# Reshaping a minibinder against a Lacticaseibacillus paracasei toxin

The binder covered a mostly helical surface of a toxin from Lacticaseibacillus paracasei: a hydrophobic patch of phenylalanine, methionine, isoleucine and leucine, edged by basic and polar side chains. All structures and binding effects here were computed rather than measured, so they may be mistaken.

Target sequence, possibly one domain of the toxin: MYQDLASLATFYFLKLIKKHVFNDANKRTAFMATILFLKRNNAALPTDDQFQLDLGNLAIEVAKTDGEPEKLRHQVQSFFDQNIKLNL

Starting 89-residue minibinder: SNDEESEAFIAQFASALSDAINEGDYDFLIILGKGIAMYTDSIPELEALLKVLKRERRKVKKAGDKRAARILRNAINLVKARIEELKAQ

The two are predicted to dock like this:
């Protein structure tokens, strides 16, 4: 099991988007998998429009960046660290 | 193969939508609606998602869940706008 939810969300987000580079289905697949994983673990993402835009732009950046450079991984990790909300 | 992936995705969305409604998880319902409109780039998929949203909205209206109905109406409008945006490209 991964150490925390943000790290595991980062892993799924990166791996799912990279699996089908330049496939329109990658974004909606990564989105669905990420939010279902968080819900199963009593966590959520923000509901506002700006957050959805920011997540969508992040997905595009992941898809357009070759490989998984450390800078990209840290960017995605930081994004989820800042935005995951626990429903305790 | 791609058609099968699309159908599986639509079914997954429909199941997630239904579960959120049955649990009264309105925040998750909002996330689902906004995200599907934002991240889906296929007009045929968006049209299929629209049918699912309309079906579920009719169910929640009949059940008297006005909050879910409002959230689904907003999701329907977002999906319609996305379809029109893609058609204009």
């Amino acid at each position: 099991m991964y150490q925390d939810l943000a790290s595991l969300a980062t892993f799924y987000f990166l791996k799912l988007i990279k699996k089908h580079v330049f496939n329109d289905a990658n974004k909606r697949t990564a989105f669905m998998a990420t939010i279902l994983f968080l819900k199963r673990n009593n966590a959520a993402l923000p509901t506002d429009d700006q957050f959805q835009l920011d997540l969508g732009n992040l997905a595009i950046e992941v898809a357009k960046t070759d490989g998984e450079p450390e800078k990209l991984r840290h960017q995605v990790q930081s994004f989820f660290d800042q935005n995951i909300k626990l429903n305790l | 193969s791609n058609d099968e992936e699309s159908e599986a995705f639509i079914a997954q969305f429909a199941s997630a939508l239904s579960d959120a409604i049955n649990e009264g998880d309105y925040d998750f319902l909002i996330i689902l609606g906004k995200g599907i409109a934002m991240y889906t780039d296929s007009i045929p998929e968006l049209e299929a998602l629209l049918k699912v949203l309309k079906r579920e909205r009719r169910k929640v209206k009949k059940a008297g869940d006005k909050r879910a109905a409002r959230i689904l109406r907003n999701a329907i409008n977002l999906v319609k706008a996305r379809i029109e945006e893609l058609k204009a490209q």

The binder's first two helices covered the patch, while its acidic residues paired with target Lys27, Arg28 and Lys39. Each round mutated the parent, meaning the best binder up to that point.

## Round 1: M38A

M38A made no appreciable predicted difference, and the parent stayed. Met38, in the binder's second helix, had rested against target Gln52 and Leu53, whereas alanine kept no steady contact. The methionine's packing apparently contributed little.

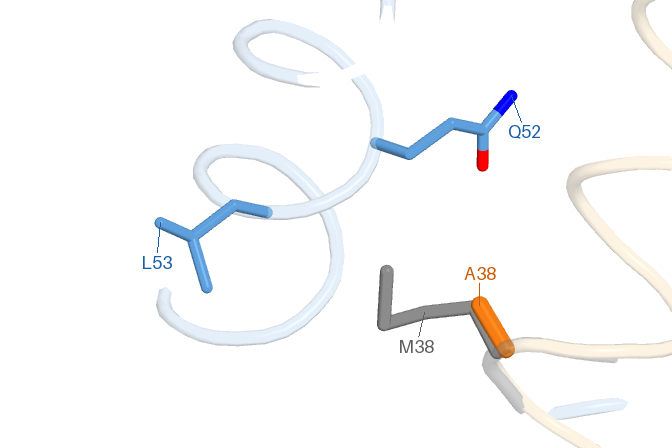
M38A beside target Gln52 and Leu53, with the old side chain gray, the new one orange and target residues blue. Throughout, dashed lines are the polar contacts of just the one model drawn; the text follows the consensus of the predictions, so the two can differ.

## Round 2: K34N

K34N brought a predicted gain and became the parent. Lys34, in the binder's second helix, had formed a salt bridge with target Asp49, hydrogen-bonded to the Thr47 backbone and leaned on Gln52. The shorter, neutral asparagine only grazed Gln52.

Elsewhere, binder Ile36 picked up target Phe31 and Met32, and binder Tyr39 reached target Ala59 while losing its hydrogen bond to the Gln52 backbone. Removing the long lysine may have let the helix settle against the hydrophobic patch, outweighing the lost polar contacts.

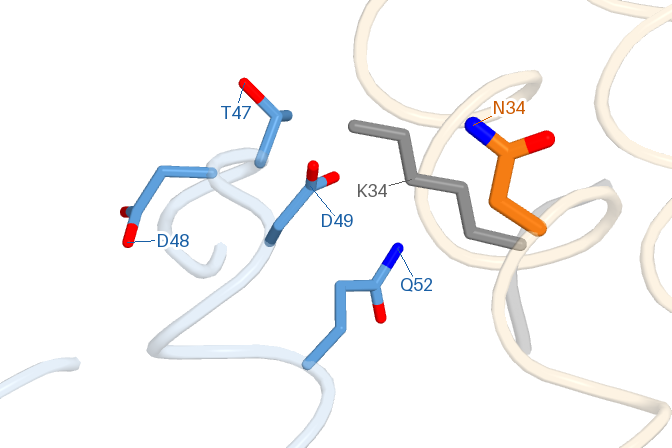
K34N with target Thr47, Asp48, Asp49 and Gln52.

## Round 3: M38F

M38F produced a large predicted loss and was discarded. Binder Met38 now lay against target Leu53 and Gly56, but with phenylalanine the complex could not be modelled reliably. A rigid ring may have been hard to accommodate among this parent's neighboring side chains.

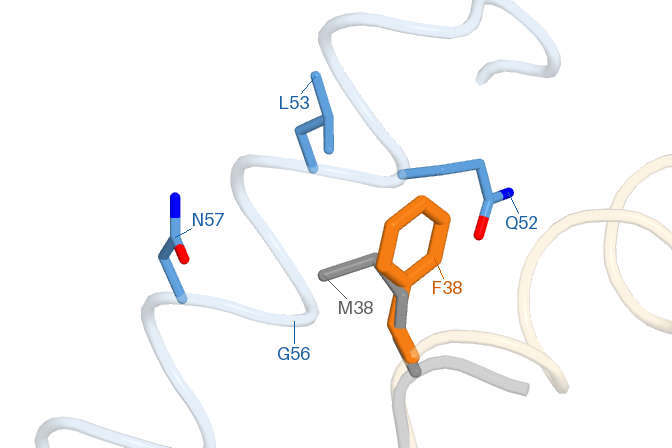
M38F with target Gln52, Leu53, Gly56 and Asn57.

## Round 4: E5R, I31Q and T40Q

This trio gave a predicted loss, so the parent held. Ile31, in the binder's second helix, had touched target Phe31, Ile35, Leu45 and Thr47; glutamine kept only Ile35 and Leu45. Binder Ile36 also lost target Met32, while binder positions 5 and 40 barely reached the target before or after. A polar amide in a hydrophobic site is a plausible cause, though it was not tested alone.

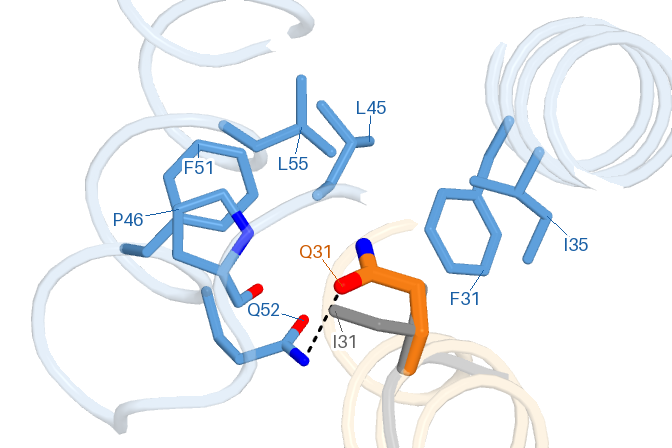
I31Q with target Phe31, Ile35, Leu45, Pro46, Phe51, Gln52 and Leu55.

## Round 5: D27S, I31L and Y39W

A large predicted loss ruled out D27S, I31L and Y39W. In the parent, binder Asp27 touched target Thr47, and binder Ile31 sat in the hydrophobic patch. Binder Tyr39 lay among target Lys27, Arg28, Phe31, Leu55, Gly56 and Ala59. The variant had no dependable placement. Tryptophan may have crowded that site, but the other mutations could also be responsible.

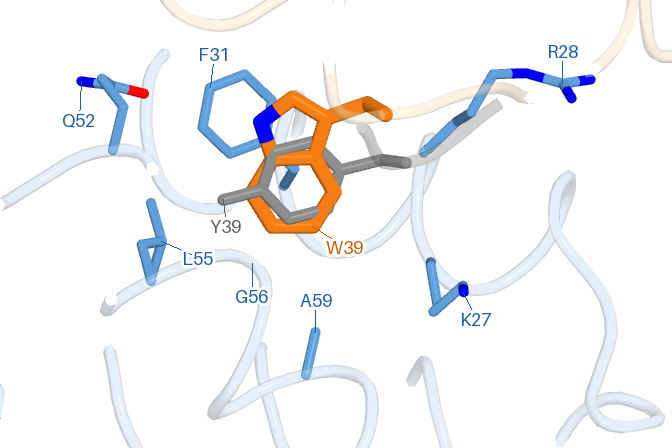
Y39W with target Lys27, Arg28, Phe31, Gln52, Leu55, Gly56 and Ala59.

## Round 6: F13W, E23L and E45P

Together these caused a large predicted loss and were dropped. Binder Phe13, in the first helix, had contacted target Met32, while binder Glu23 and Glu45 formed salt bridges with target Lys39 and Arg28, respectively. No trustworthy complex emerged. The larger ring, the missing charges and a proline in the third helix were all possible liabilities.

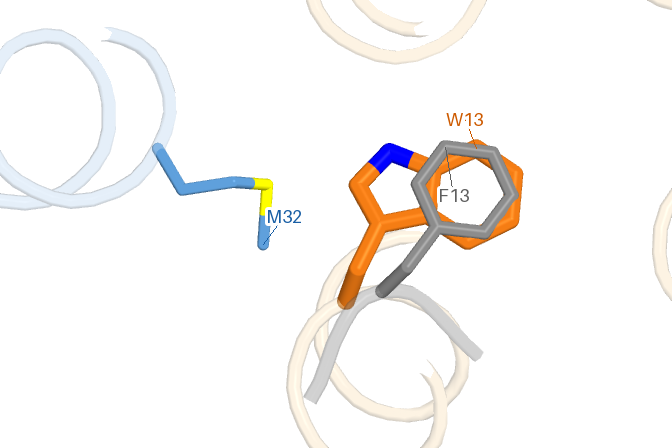
F13W laid onto the parent's pose beside target Met32.

## Round 7: M38F, Y39Q and T40V

The combination earned a predicted gain and became the new parent. Binder Phe38 lay against target Asp49, Gln52 and Leu53, with a backbone hydrogen bond to target Lys27. Binder Gln39 covered less surface than tyrosine, but kept target Arg28 and Phe31 and hydrogen-bonded to both the side chain and backbone of target Gln52. In the following loop, binder Val40 nestled against target Arg28, which threonine had only brushed.

Binder Ile31 gained a backbone hydrogen bond with target Gln52 but lost Phe31, and binder Ile36 lost target Phe31 and Met32. Since M38F alone had been a large predicted loss, its effect evidently depended on its neighbors. Perhaps the slimmer glutamine made room for the ring, though neither Y39Q nor T40V was isolated.

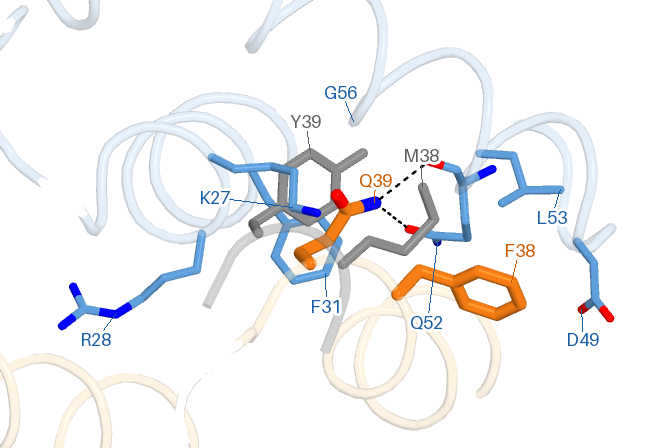
Y39Q and M38F with target Lys27, Arg28, Phe31, Asp49, Gln52, Leu53 and Gly56.

## Round 8: E5L, F13W and G35T

These mutations were set aside after a large predicted loss. In the parent, binder Glu5 hydrogen-bonded to target Asn23, binder Phe13 met target Met32, and binder Gly35 skimmed target Phe31 and Gln52. The variant's position was uncertain. Threonine could have crowded the gap that glycine left, although F13W, shared with round 6, was also suspect.

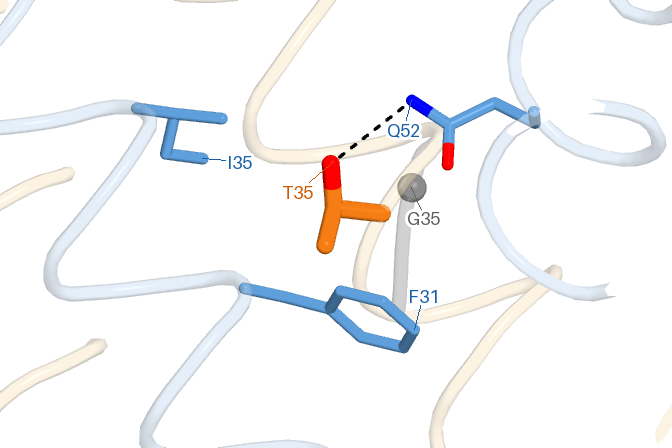
G35T with target Phe31, Ile35 and Gln52.

## Round 9: F13H

Even alone, F13H meant a large predicted loss, and the parent remained. Binder Phe13 had offered target Met32 a nonpolar ring; with the smaller, more polar histidine, no reliable arrangement was found. Alongside the tryptophan variants, this suggested that both ring size and hydrophobicity mattered.

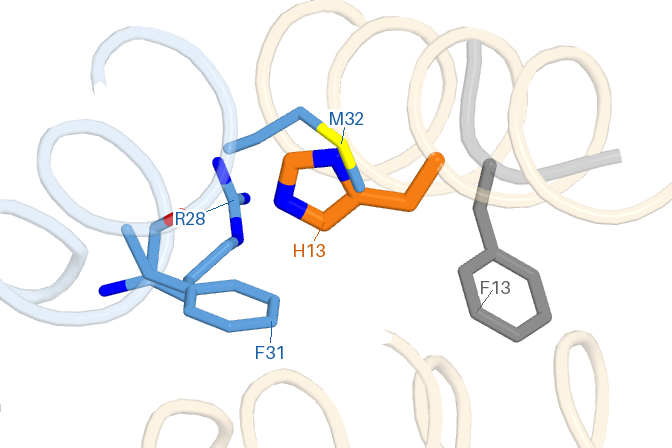
F13H laid onto the parent's pose near target Arg28, Phe31 and Met32.

## Round 10: E5D

The prediction was essentially unchanged by E5D, which was not adopted. Glu5, early in the binder's first helix, had hydrogen-bonded to target Asn23, whereas the shorter aspartate only brushed target Arg28. That peripheral bond appeared dispensable.

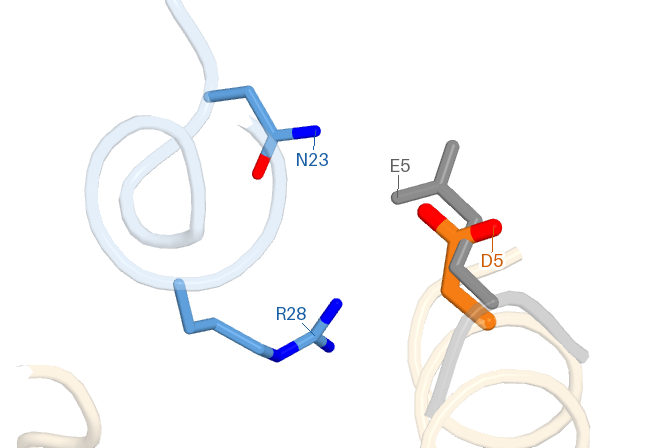
E5D with target Asn23 and Arg28.

## Round 11: D25N, F28K and F38I

This set suffered a large predicted loss and went no further. Binder Asp25 had paired with target Lys39, binder Phe28 had covered target Ile35, Leu36 and Lys39, and binder Phe38 had lain by target Leu53. The complex could not be placed with confidence. Removing an acid and adding a lysine near target Lys39 may have created repulsion, but the effects could not be separated.

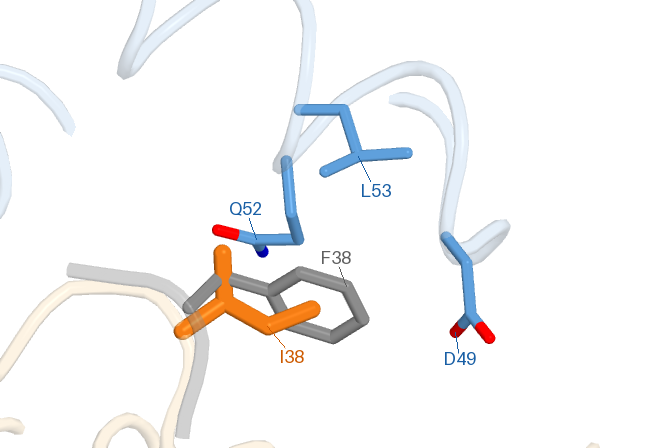
F38I laid onto the parent's pose near target Asp49, Gln52 and Leu53.

## Round 12: L32V, D41N and E45D

Despite their conservative chemistry, these mutations led to a large predicted loss and were rejected. Binder Leu32 had contacted target Met32 and Ile35, while binder Asp41 and Glu45 paired with target Lys27 and Arg28, respectively. No credible pose remained. Shorter reach at binder positions 32 and 45, or lost charge at 41, could explain it.

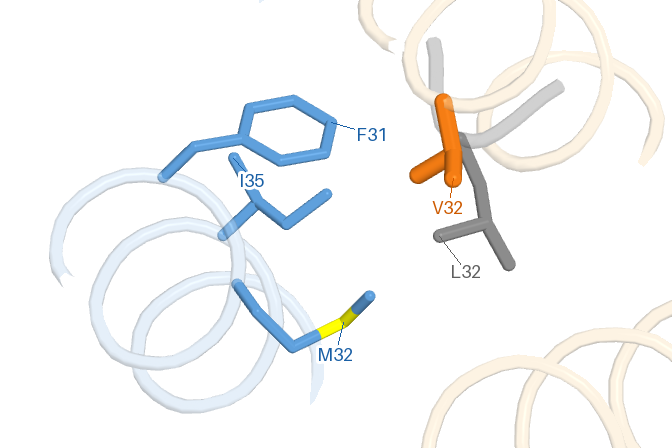
L32V laid onto the parent's pose near target Phe31, Met32 and Ile35.

## Round 13: D25Q

D25Q by itself incurred a large predicted loss, leaving the parent in place. Asp25, in the loop between the binder's first two helices, had formed a salt bridge with target Lys39. Neutral glutamine cannot do that, and the variant lacked a well-defined pose. The charge probably mattered, though aspartate may also have supported the loop's shape.

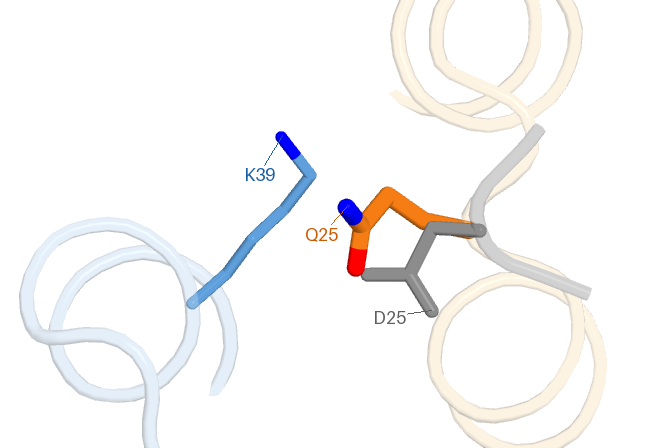
D25Q beside target Lys39.

## Round 14: D27S, F28I and I30R

The parent was retained after a large predicted loss from this group. Binder Asp27 and Ile30 had both touched target Thr47, and binder Phe28 had spanned target Ile35, Leu36 and Lys39. The variant's docking was unresolved. Losing the broad aromatic face was one possible cause, and disturbing the packing around target Thr47 was another.

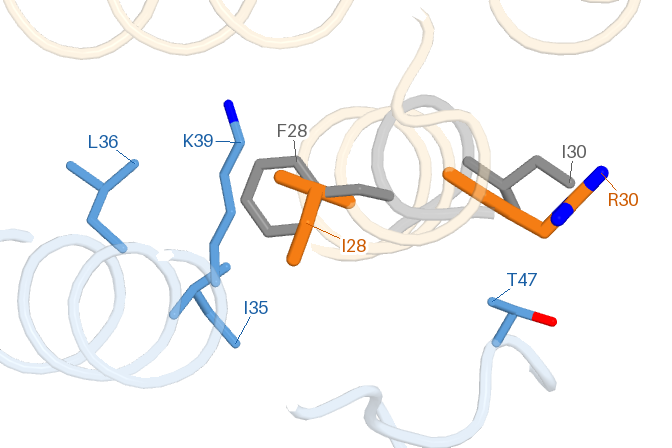
F28I and I30R with target Ile35, Leu36, Lys39 and Thr47.

## Round 15: I30N

I30N registered a large predicted loss and was not kept. Like isoleucine, binder Asn30 touched target Thr47, so that contact did not explain the result. Binder Asp27 lost target Thr47, however, and binder Arg82 came near the like-charged target Lys27. New packing of binder Ile36 with target Phe31, and binder Glu45 with target Arg28, apparently did not compensate.

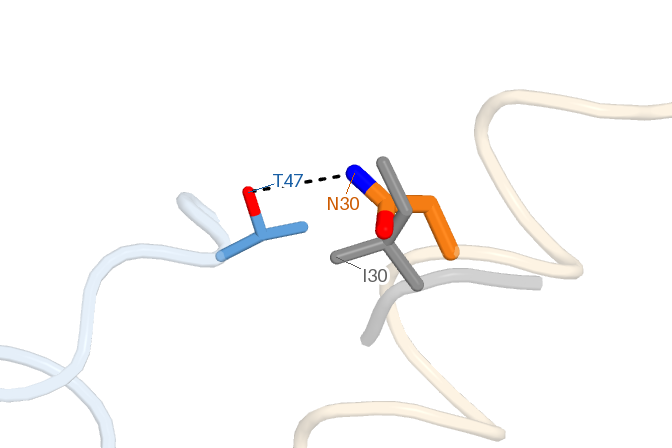
I30N beside target Thr47.

## Round 16: E23W

With E23W there was neither a clear predicted gain nor a loss, and the parent stood. Glu23, in the binder's first helix, gave up its salt bridge with target Lys39, and tryptophan lay against that lysine instead. Binder Phe28 lost target Leu36, while binder Glu45 added packing with target Arg28. The new packing may have offset the missing charge.

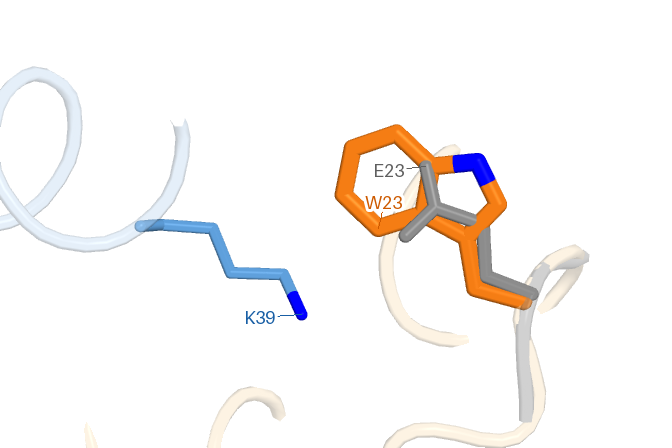
E23W beside target Lys39.

## The resulting design

The best design came from round 7 and carried K34N, M38F, Y39Q and T40V. It showed a large predicted gain over the start, with a confidently modelled interface.

Final sequence: SNDEESEAFIAQFASALSDAINEGDYDFLIILGNGIAFQVDSIPELEALLKVLKRERRKVKKAGDKRAARILRNAINLVKARIEELKAQ

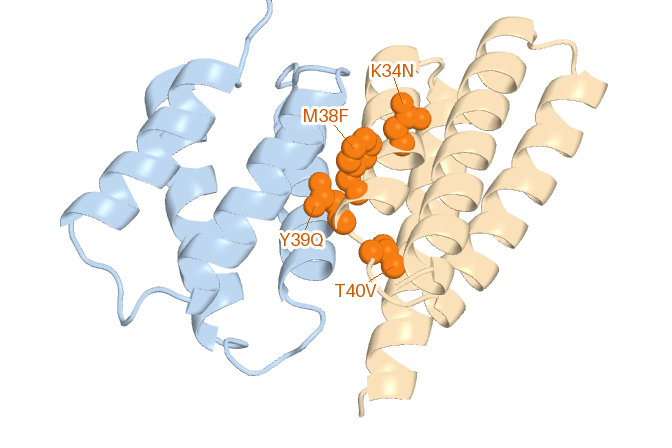
The final complex, with the target pale blue, the binder pale orange and side chains that differ from the start as orange spheres.

## What this target wants from a binder

The predictions favor hydrophobic coverage of target Met32, Ile35, Leu36 and Leu45, supplied by binder Phe9, Phe13, Phe28, Ile31 and Leu32, with binder Ile30 beside target Thr47. Single mutations supported Phe13 and Ile30 most directly; the others rested on contacts or combined mutations.

Around the rim, the models favor binder Asp25 facing target Lys39 and, less certainly, binder Asp41 and Glu45 facing target Lys27 and Arg28. Binder positions 5 and 23 were more forgiving. Near target Gln52 and Arg28, the preferred binder arrangement was a short, neutral Asn34 with Phe38, Gln39 and Val40 together.

The predictions argue against polar replacements at binder positions 13 and 30, neutralizing binder Asp25, and introducing binder Phe38 without its accompanying mutations.